Antibody changes against a DUF1905 domain-containing protein

A lysine in a loop of the target, a DUF1905 domain-containing protein from Actinomycetes, stood out in this site because both chains of the starting antibody Fv touched it. The structures and binding effects described here, however plausible, were computed and not measured.

Target: MSSQEFEFTAEVWQAPAGTWHFVALPEPVADEIADRHPRSGPGFGAVPVTVTVGGTTWSTSLFPDKARGTYVLPMKKPVLRAEGLEAGDRAGVRLRTGR

Starting Fv: VH: EVQLVESGGGLVQPGGSLRLSCAASGFTISRYYMNWVRQAPGKGLEWVGEIRSKTFRGTTHYAESVKGRFTISRDDSKNSLYLQMNSLKTEDTAVYYCARYGPDPGSPSGYNAGLDPWGQGTTVTVSS VL: DIVMTQTPLSLSVTPGQPASISCKSSQSLMNQFGFNFLNWVLQKPGQSPQRLIYEASNRSSGVPDRFSGSGSGTDFTLKISRVEAEDVGVYYCMQSFGLPTFGQGTKLEIK

Backbone model:
Amino acid sequence: MSSQEFEFTAEVWQAPAGTWHFVALPEPVADEIADRHPRSGPGFGAVPVTVTVGGTTWSTSLFPDKARGTYVLPMKKPVLRAEGLEAGDRAGVRLRTGR
Amino acid sequence: EVQLVESGGGLVQPGGSLRLSCAASGFTISRYYMNWVRQAPGKGLEWVGEIRSKTFRGTTHYAESVKGRFTISRDDSKNSLYLQMNSLKTEDTAVYYCARYGPDPGSPSGYNAGLDPWGQGTTVTVSS
Amino acid sequence: DIVMTQTPLSLSVTPGQPASISCKSSQSLMNQFGFNFLNWVLQKPGQSPQRLIYEASNRSSGVPDRFSGSGSGTDFTLKISRVEAEDVGVYYCMQSFGLPTFGQGTKLEIK
């Protein structure tokens, strides 16, 4: 897989009854990532990524979200605190697939 | 308001074929996982298959009971879902529902929020 | 396939009394984030199914607060605090952790 970078903004949202926060990838970004990482079987199709939001960079995975028909990106609590983000805010996200 | 309306049900002999349609309104069908679920007379709900969103290349999966005989497809220009049923058996007699795997309308959150909405269903009878 | 087992399969309840339905899965429905991919669906007589509870405990919009879901992992419960005549129908649990599967259904009747 070749490395590729993506940049977008998306709304931060919080899972019900949980501490996890997410952003959903915009359709054009998600479609291109899915084209480069084809999955055909049942189960999870997580895509490893390196993510930068503001001044914070970390590694995580994109997860398919059936409800939204796209990938979701988990937003760690330390990143939210460091960047002053909460549910309802829009985050500028830069992510890289591969290495 | 989001809605799903199935059509194409009817009476067919064993070994025959039938194509069901599901028209969606109020949302873009290609953005969601879409499902077929059936209910035999007097029986419970049985999942039949899914077609994933355009982001996931419209990949399909099927219950073992129908694999190789049923094909799910989607026509984005008509915002419609289809179920092609071939080599029909009497045990395929059921009401067939289409359903979207979608979020709760009152919440922006909801990681995998279940089947909503459901259509009204269309009846398929396979009998000699 | 993940097998979903409901108990009881039939329930007859006096109006105003509580009802409880159990659903057990053959494997954990909880993902790494703590979400339980368990749903409750109600099919009223002569109607199509409707979503009632998602993610084990969240009520769908428009569902009365007398309905509550609980449980985690493999064991889940739907409770109706005070059954009303409009609650008659068949209740299904459904897992969406993998390819969806349903429980057998629990028929709720008023006596």

Numbering is sequential along each chain. H: and L: mark the antibody's heavy and light chains, and target residues have no prefix. The lysine, K66, lay against H:Y33 and H:Y101 and hydrogen-bonded to the backbones of L:S96 and L:G98. The site also included an acidic helix (E27, D31, D35) and an aromatic patch (W20, F22, F63).

The first mutant, H:P103L, replaced a CDR-H3 proline that rested on A67. Predicted engagement of the target intensified, and this became the running best. The leucine only grazed A67, so the contacts did not explain the gain.

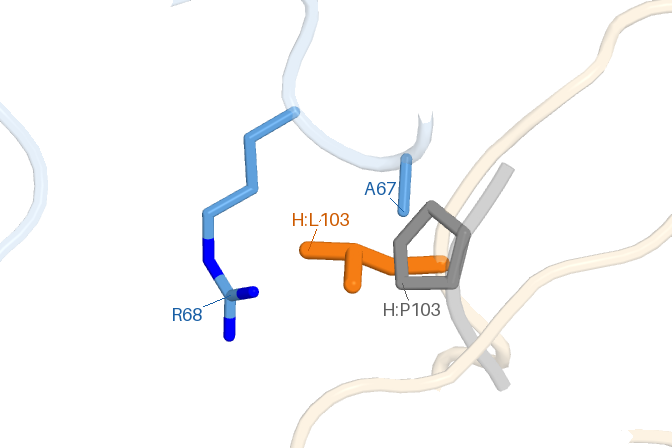
H:P103L beside A67 and R68, with the old side chain gray, the new one orange and target residues blue. Throughout, dashed lines are the polar contacts of just the one model drawn; only those that persist from model to model count as bonds in the text.

H:F56Q/H:G110P/L:S96G changed a phenylalanine seated against P64, G69, T70 and Y71, and two residues whose backbones bonded to R68 and K66. Our model suggested that this severely hindered recognition. No reliable pose emerged. Loss of the aromatic packing was a plausible cause, as was altered loop flexibility.

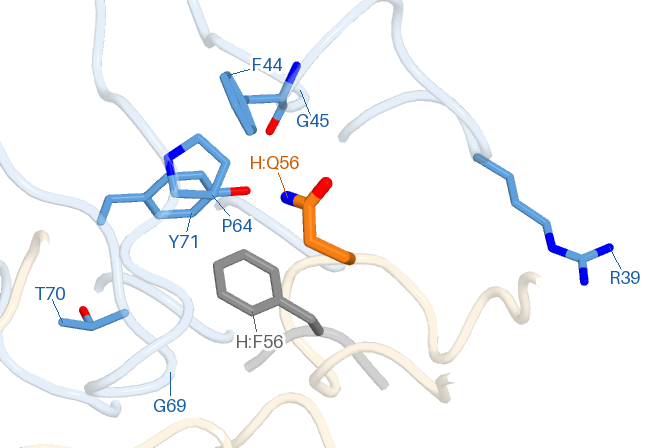
H:F56Q among target residues P64, G69, T70 and Y71.

H:R52H/H:L103F/L:G98Y replaced residues that brushed F44 and A67, plus the glycine whose backbone bonded to K66. Against the running best, predicted affinity fell sharply. The complex could not be placed with confidence; tyrosine may have crowded K66, but it was not tested alone.

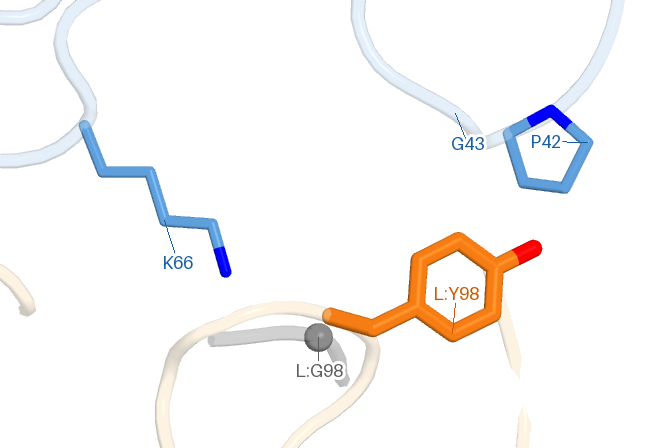
L:G98Y near target residues P42, G43 and K66.

H:K54Y/H:F56A changed a lysine that scarcely reached D31 and the phenylalanine lying against P64 and G69 to Y71. Modelled engagement waned greatly, leaving no dependable pose. Alanine probably left the ring's space empty, though the added tyrosine could also have interfered.

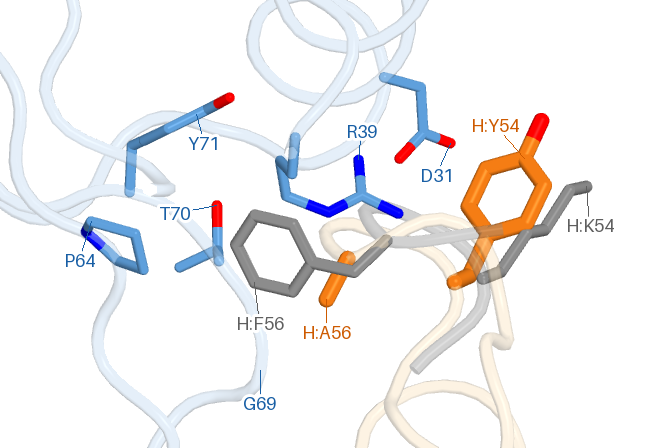
H:K54Y/H:F56A laid onto the earlier design's pose, with target residues D31, P64 and Y71.

H:R31K/H:Y32H/H:L103P altered an arginine salt-bridged to E27 and D31, and two residues in faint contact with A67. The model suggested that this hindered recognition. H:K31 made neither salt bridge, although H:Y33 gained contact with G69. Both the lost charge pairing and the reversal of the earlier leucine change probably contributed.

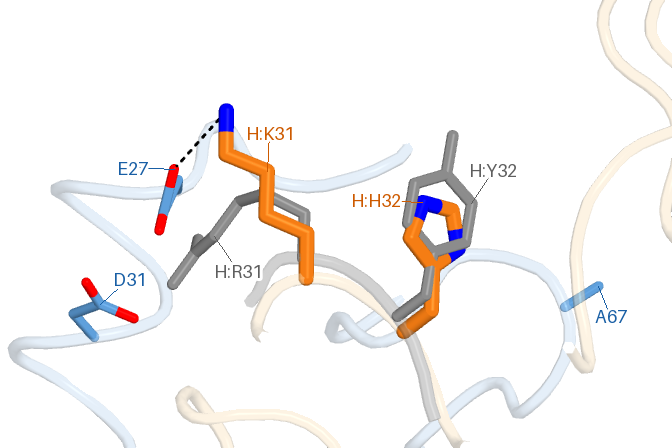
H:R31K/H:Y32H with target residues E27, D31 and A67.

H:T55A trimmed a CDR-H2 threonine that fitted against A30, D31 and Y71 and hydrogen-bonded to D31 and the G69 backbone. Relative to the running best, computed affinity dropped steeply. No convincing pose remained after this single change, suggesting that the threonine's hydrogen bonds and close fit anchored the loop.

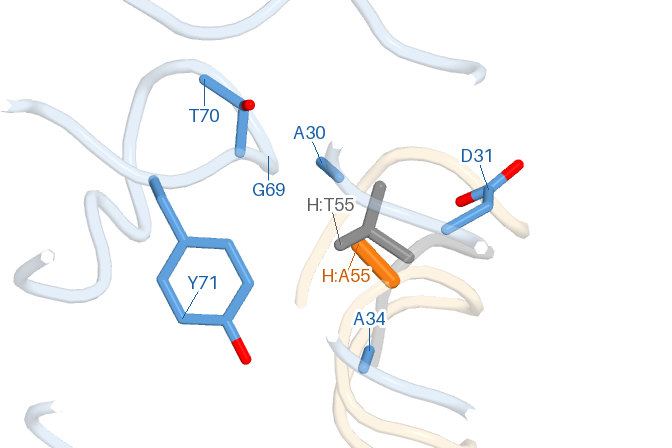
H:T55A among target residues A30, D31, G69 and Y71.

H:T55Y put a larger hydroxyl-bearing residue in the same spot between D31 and G69. Predicted engagement weakened drastically, and the pose was uncertain. A hydroxyl at the far end of a ring presumably could not reach the threonine's partners.

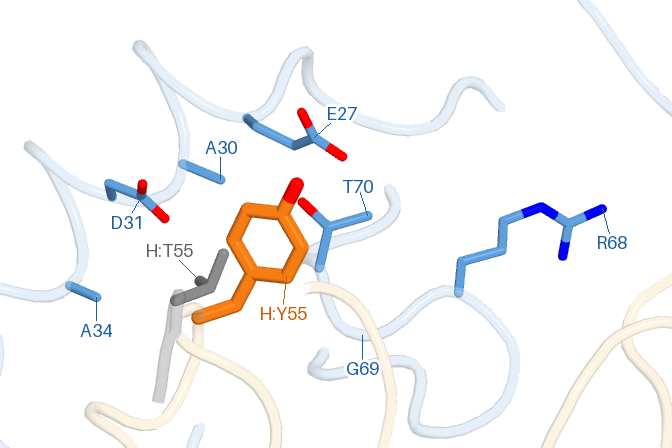
H:T55Y laid onto the earlier design's pose, near target residues A30, D31 and G69.

H:R31S/H:F56W shortened the arginine paired with E27 and D31 and enlarged the ring beside P64 and Y71. Our model suggested that recognition was badly impaired. With no trustworthy pose, lost charge and excess bulk remained equally possible explanations.

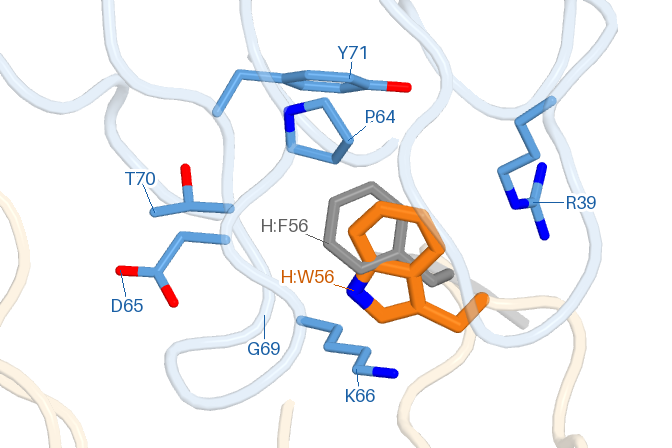
H:F56W beside target residues P64, G69, T70 and Y71.

H:R31E/H:T55Y/L:F35L changed that same arginine, the threonine bonded to D31 and G69, and a phenylalanine resting on A15 and F22. Expected affinity fell far below the running best, and no clear pose formed. H:T55Y had done as much alone, so any cost of the leucine, or of glutamate facing the acidic helix, was hidden.

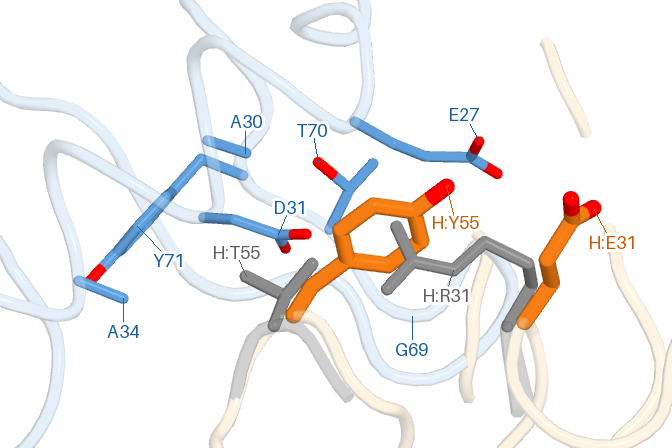
H:R31E/H:T55Y laid onto the earlier design's pose, with target residues E27, D31 and G69.

L:F33W enlarged the CDR-L1 ring nestled among W20, F22, F63 and P74. Predicted engagement persisted essentially unchanged, and the running best kept phenylalanine. Tryptophan touched the same residues, so this patch apparently accepted a larger aromatic without rewarding it.

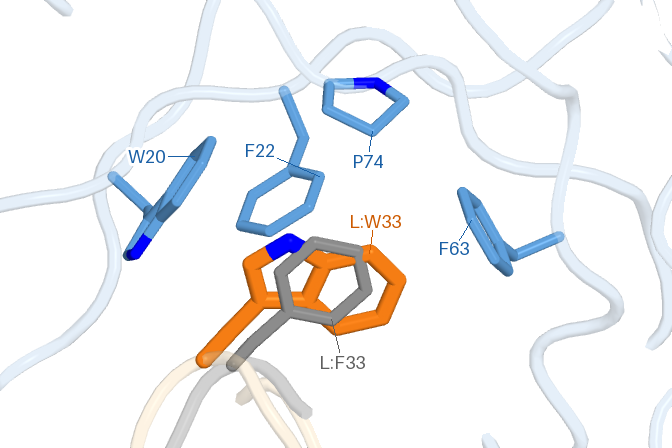
L:F33W against target residues W20, F22, F63 and P74.

H:T55L exchanged the threonine bonded to D31 and G69 for a purely hydrophobic residue. The model suggested that this hindered recognition, though less than alanine or tyrosine had. Leucine lay against A30, A34, T70 and Y71 without the hydrogen bonds, while H:S53 lost its hold on G69 and H:F56 left T70. Packing seemed to replace only part of the threonine's role.

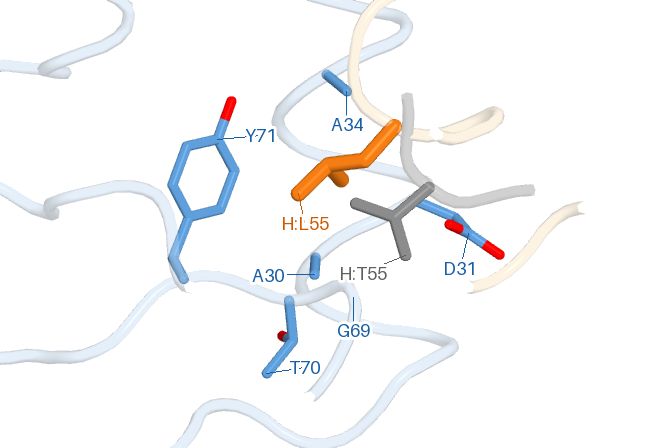
H:T55L among target residues A30, A34, T70 and Y71.

H:S53Q/H:R57V/L:F97S replaced a serine bonded to the G69 backbone, an arginine salt-bridged to D35 and a phenylalanine that skimmed K66. Compared with the running best, predicted affinity was much lower. No pose was credible, perhaps because CDR-H2 gave up polar links to loop and helix together.

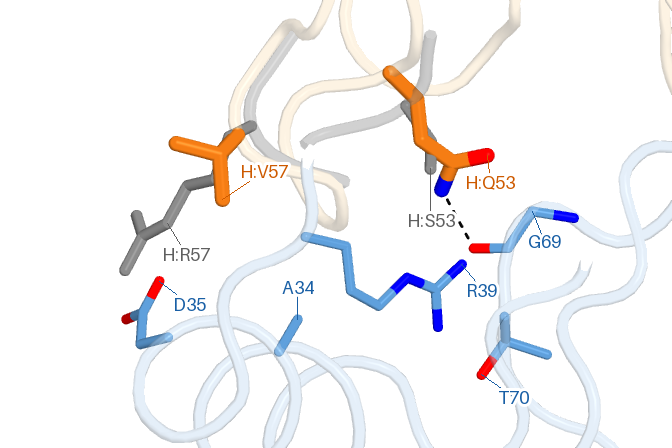
H:S53Q/H:R57V with target residues D35, R39 and G69.

H:R57G removed only the side chain paired with D35. Computed engagement waned severely, with no reliable placement. The missing salt bridge was a likely cause, and glycine may also have loosened the loop.

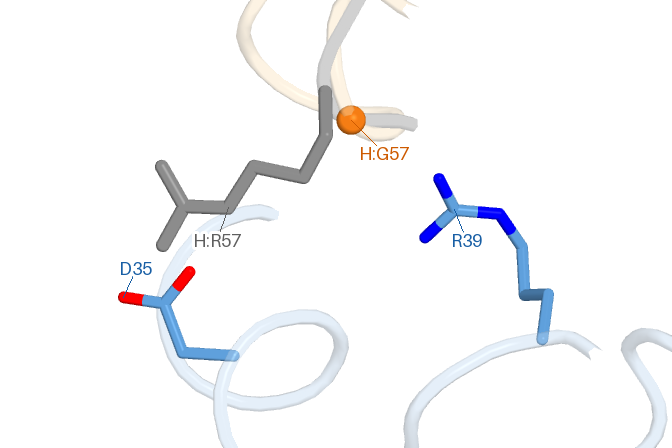
H:R57G laid onto the earlier design's pose, beside target residues D35 and R39.

H:R52E/H:G106D/H:S109A changed an arginine that grazed F44, a glycine with no lasting target contact and a serine that brushed Q14. Our model suggested enhanced recognition, and all three changes entered the running best. H:E52 formed a salt bridge with R39, and H:Y33 gained a hydrogen bond to R39 and contact with G69, while H:Y111 left W13 and D65. Neither new CDR-H3 residue held a steady contact. Charge reversal near R39 was a plausible explanation, but it was not isolated.

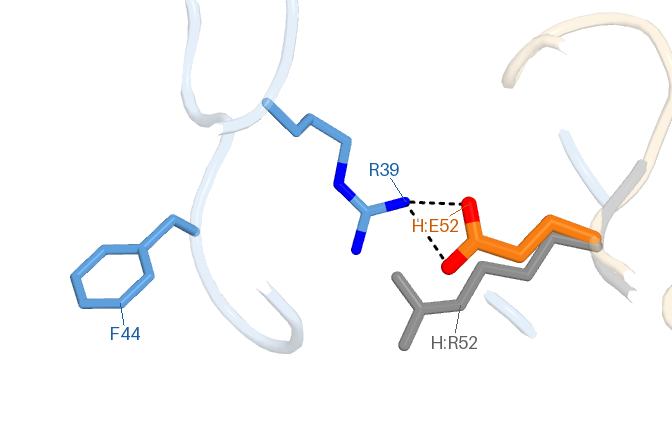
H:R52E near target residues R39 and F44.

H:E52W/H:R57K replaced the glutamate newly paired with R39 and an arginine that by then rested on P38. Predicted affinity rose above the running best, and both changes were carried forward. H:W52 covered G43 and F44, while H:K57 lay along A34, D35 and F44 and salt-bridged to D35. H:K54 paired with D31, H:F56 reached F44 and H:T59 met R39. Lost were the H:Y33 bond to R39 and the packing of H:R31 on E27 and H:H61 on P42. Together, the changes probably helped by enclosing F44 and improving charge pairing along the helix.

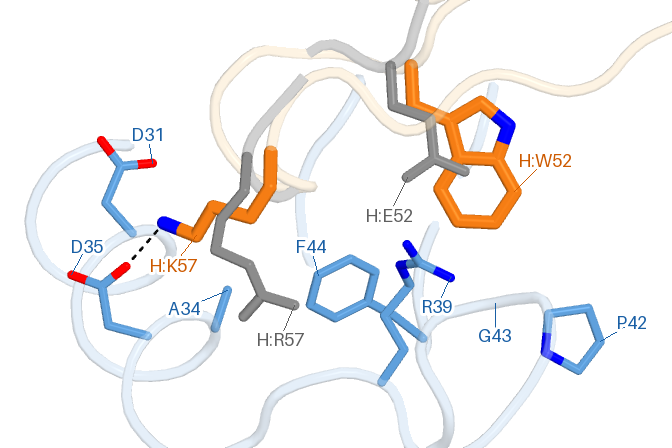
H:E52W/H:R57K with target residues D35, R39, G43 and F44.

H:K57R/H:A109S/L:F35I changed the lysine paired with D35, an alanine lightly touching W13 to P16 and R68, and a ring spanning A15, A17, G18 and F22. Modelled engagement waned. H:R57 bridged D31 and D35, but H:K54 lost D31. H:S109 made no steady contact, and L:I35 kept only A15. The H:P108 backbone also released R68, although L:N58 gained P16. Reduced light-chain packing and competition for D31 were both possible causes.

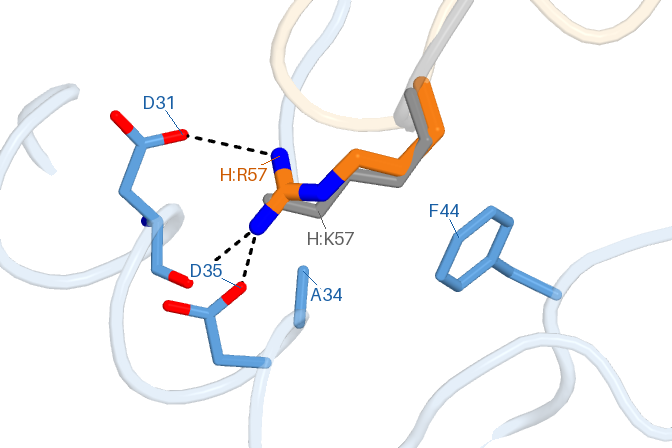
H:K57R beside target residues D31, A34, D35 and F44.

H:K57M removed the charge from the lysine that lay along A34, D35 and F44. The model suggested that this hindered recognition. Methionine kept that packing but lost the D35 salt bridge, and the links from H:K54 to D31 and H:P108 to R68 also disappeared. This implied that the positive charge mattered beyond the side chain's shape.

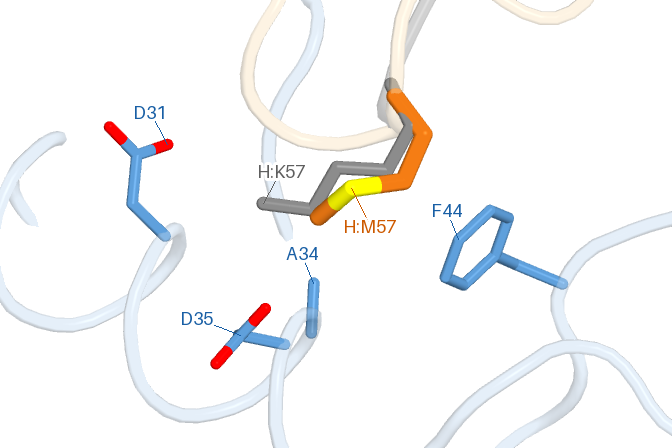
H:K57M beside target residues D31, A34, D35 and F44.

The best design overall carried H:R52W/H:R57K/H:P103L/H:G106D/H:S109A relative to the start. Its predicted binding was far better than that of the starting Fv, with moderate confidence in the modelled interface.

Final Fv: VH: EVQLVESGGGLVQPGGSLRLSCAASGFTISRYYMNWVRQAPGKGLEWVGEIWSKTFKGTTHYAESVKGRFTISRDDSKNSLYLQMNSLKTEDTAVYYCARYGLDPDSPAGYNAGLDPWGQGTTVTVSS VL: DIVMTQTPLSLSVTPGQPASISCKSSQSLMNQFGFNFLNWVLQKPGQSPQRLIYEASNRSSGVPDRFSGSGSGTDFTLKISRVEAEDVGVYYCMQSFGLPTFGQGTKLEIK

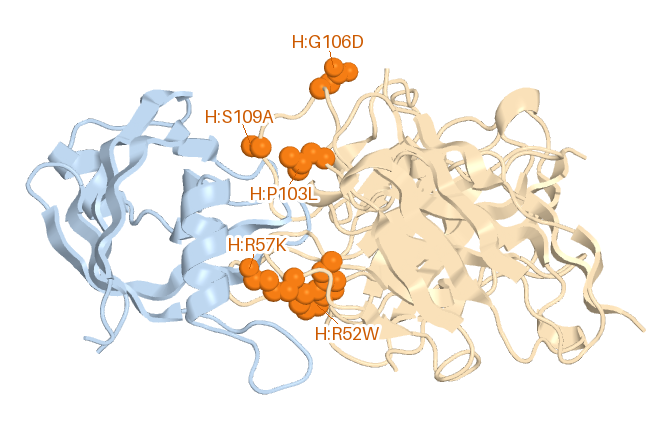
The whole final complex, with the target pale blue, the binder pale orange and side chains that differ from the start as orange spheres.

The predictions favored a binder anchored by CDR-H2 between the acidic helix and G69 to Y71. Single changes gave the clearest support for small, hydrogen-bonding H:T55 and for a long, positively charged residue at H:57 facing D35. H:L103 also outperformed proline, for unclear reasons. Every mutant that replaced H:F56 or H:R31 fared worse, though always with other changes present, so phenylalanine against P64 and Y71 and arginine near E27 remained the safer choices. H:W52 and H:K57 were favored as a pair around F44.

On the light chain, the predictions accepted phenylalanine or tryptophan at L:33 over the aromatic patch. More tentatively, they favored keeping L:F35 and the backbone bonds from L:S96 and L:G98 to K66. They argued most clearly against shrinking or enlarging H:T55 and against removing the charge at H:57.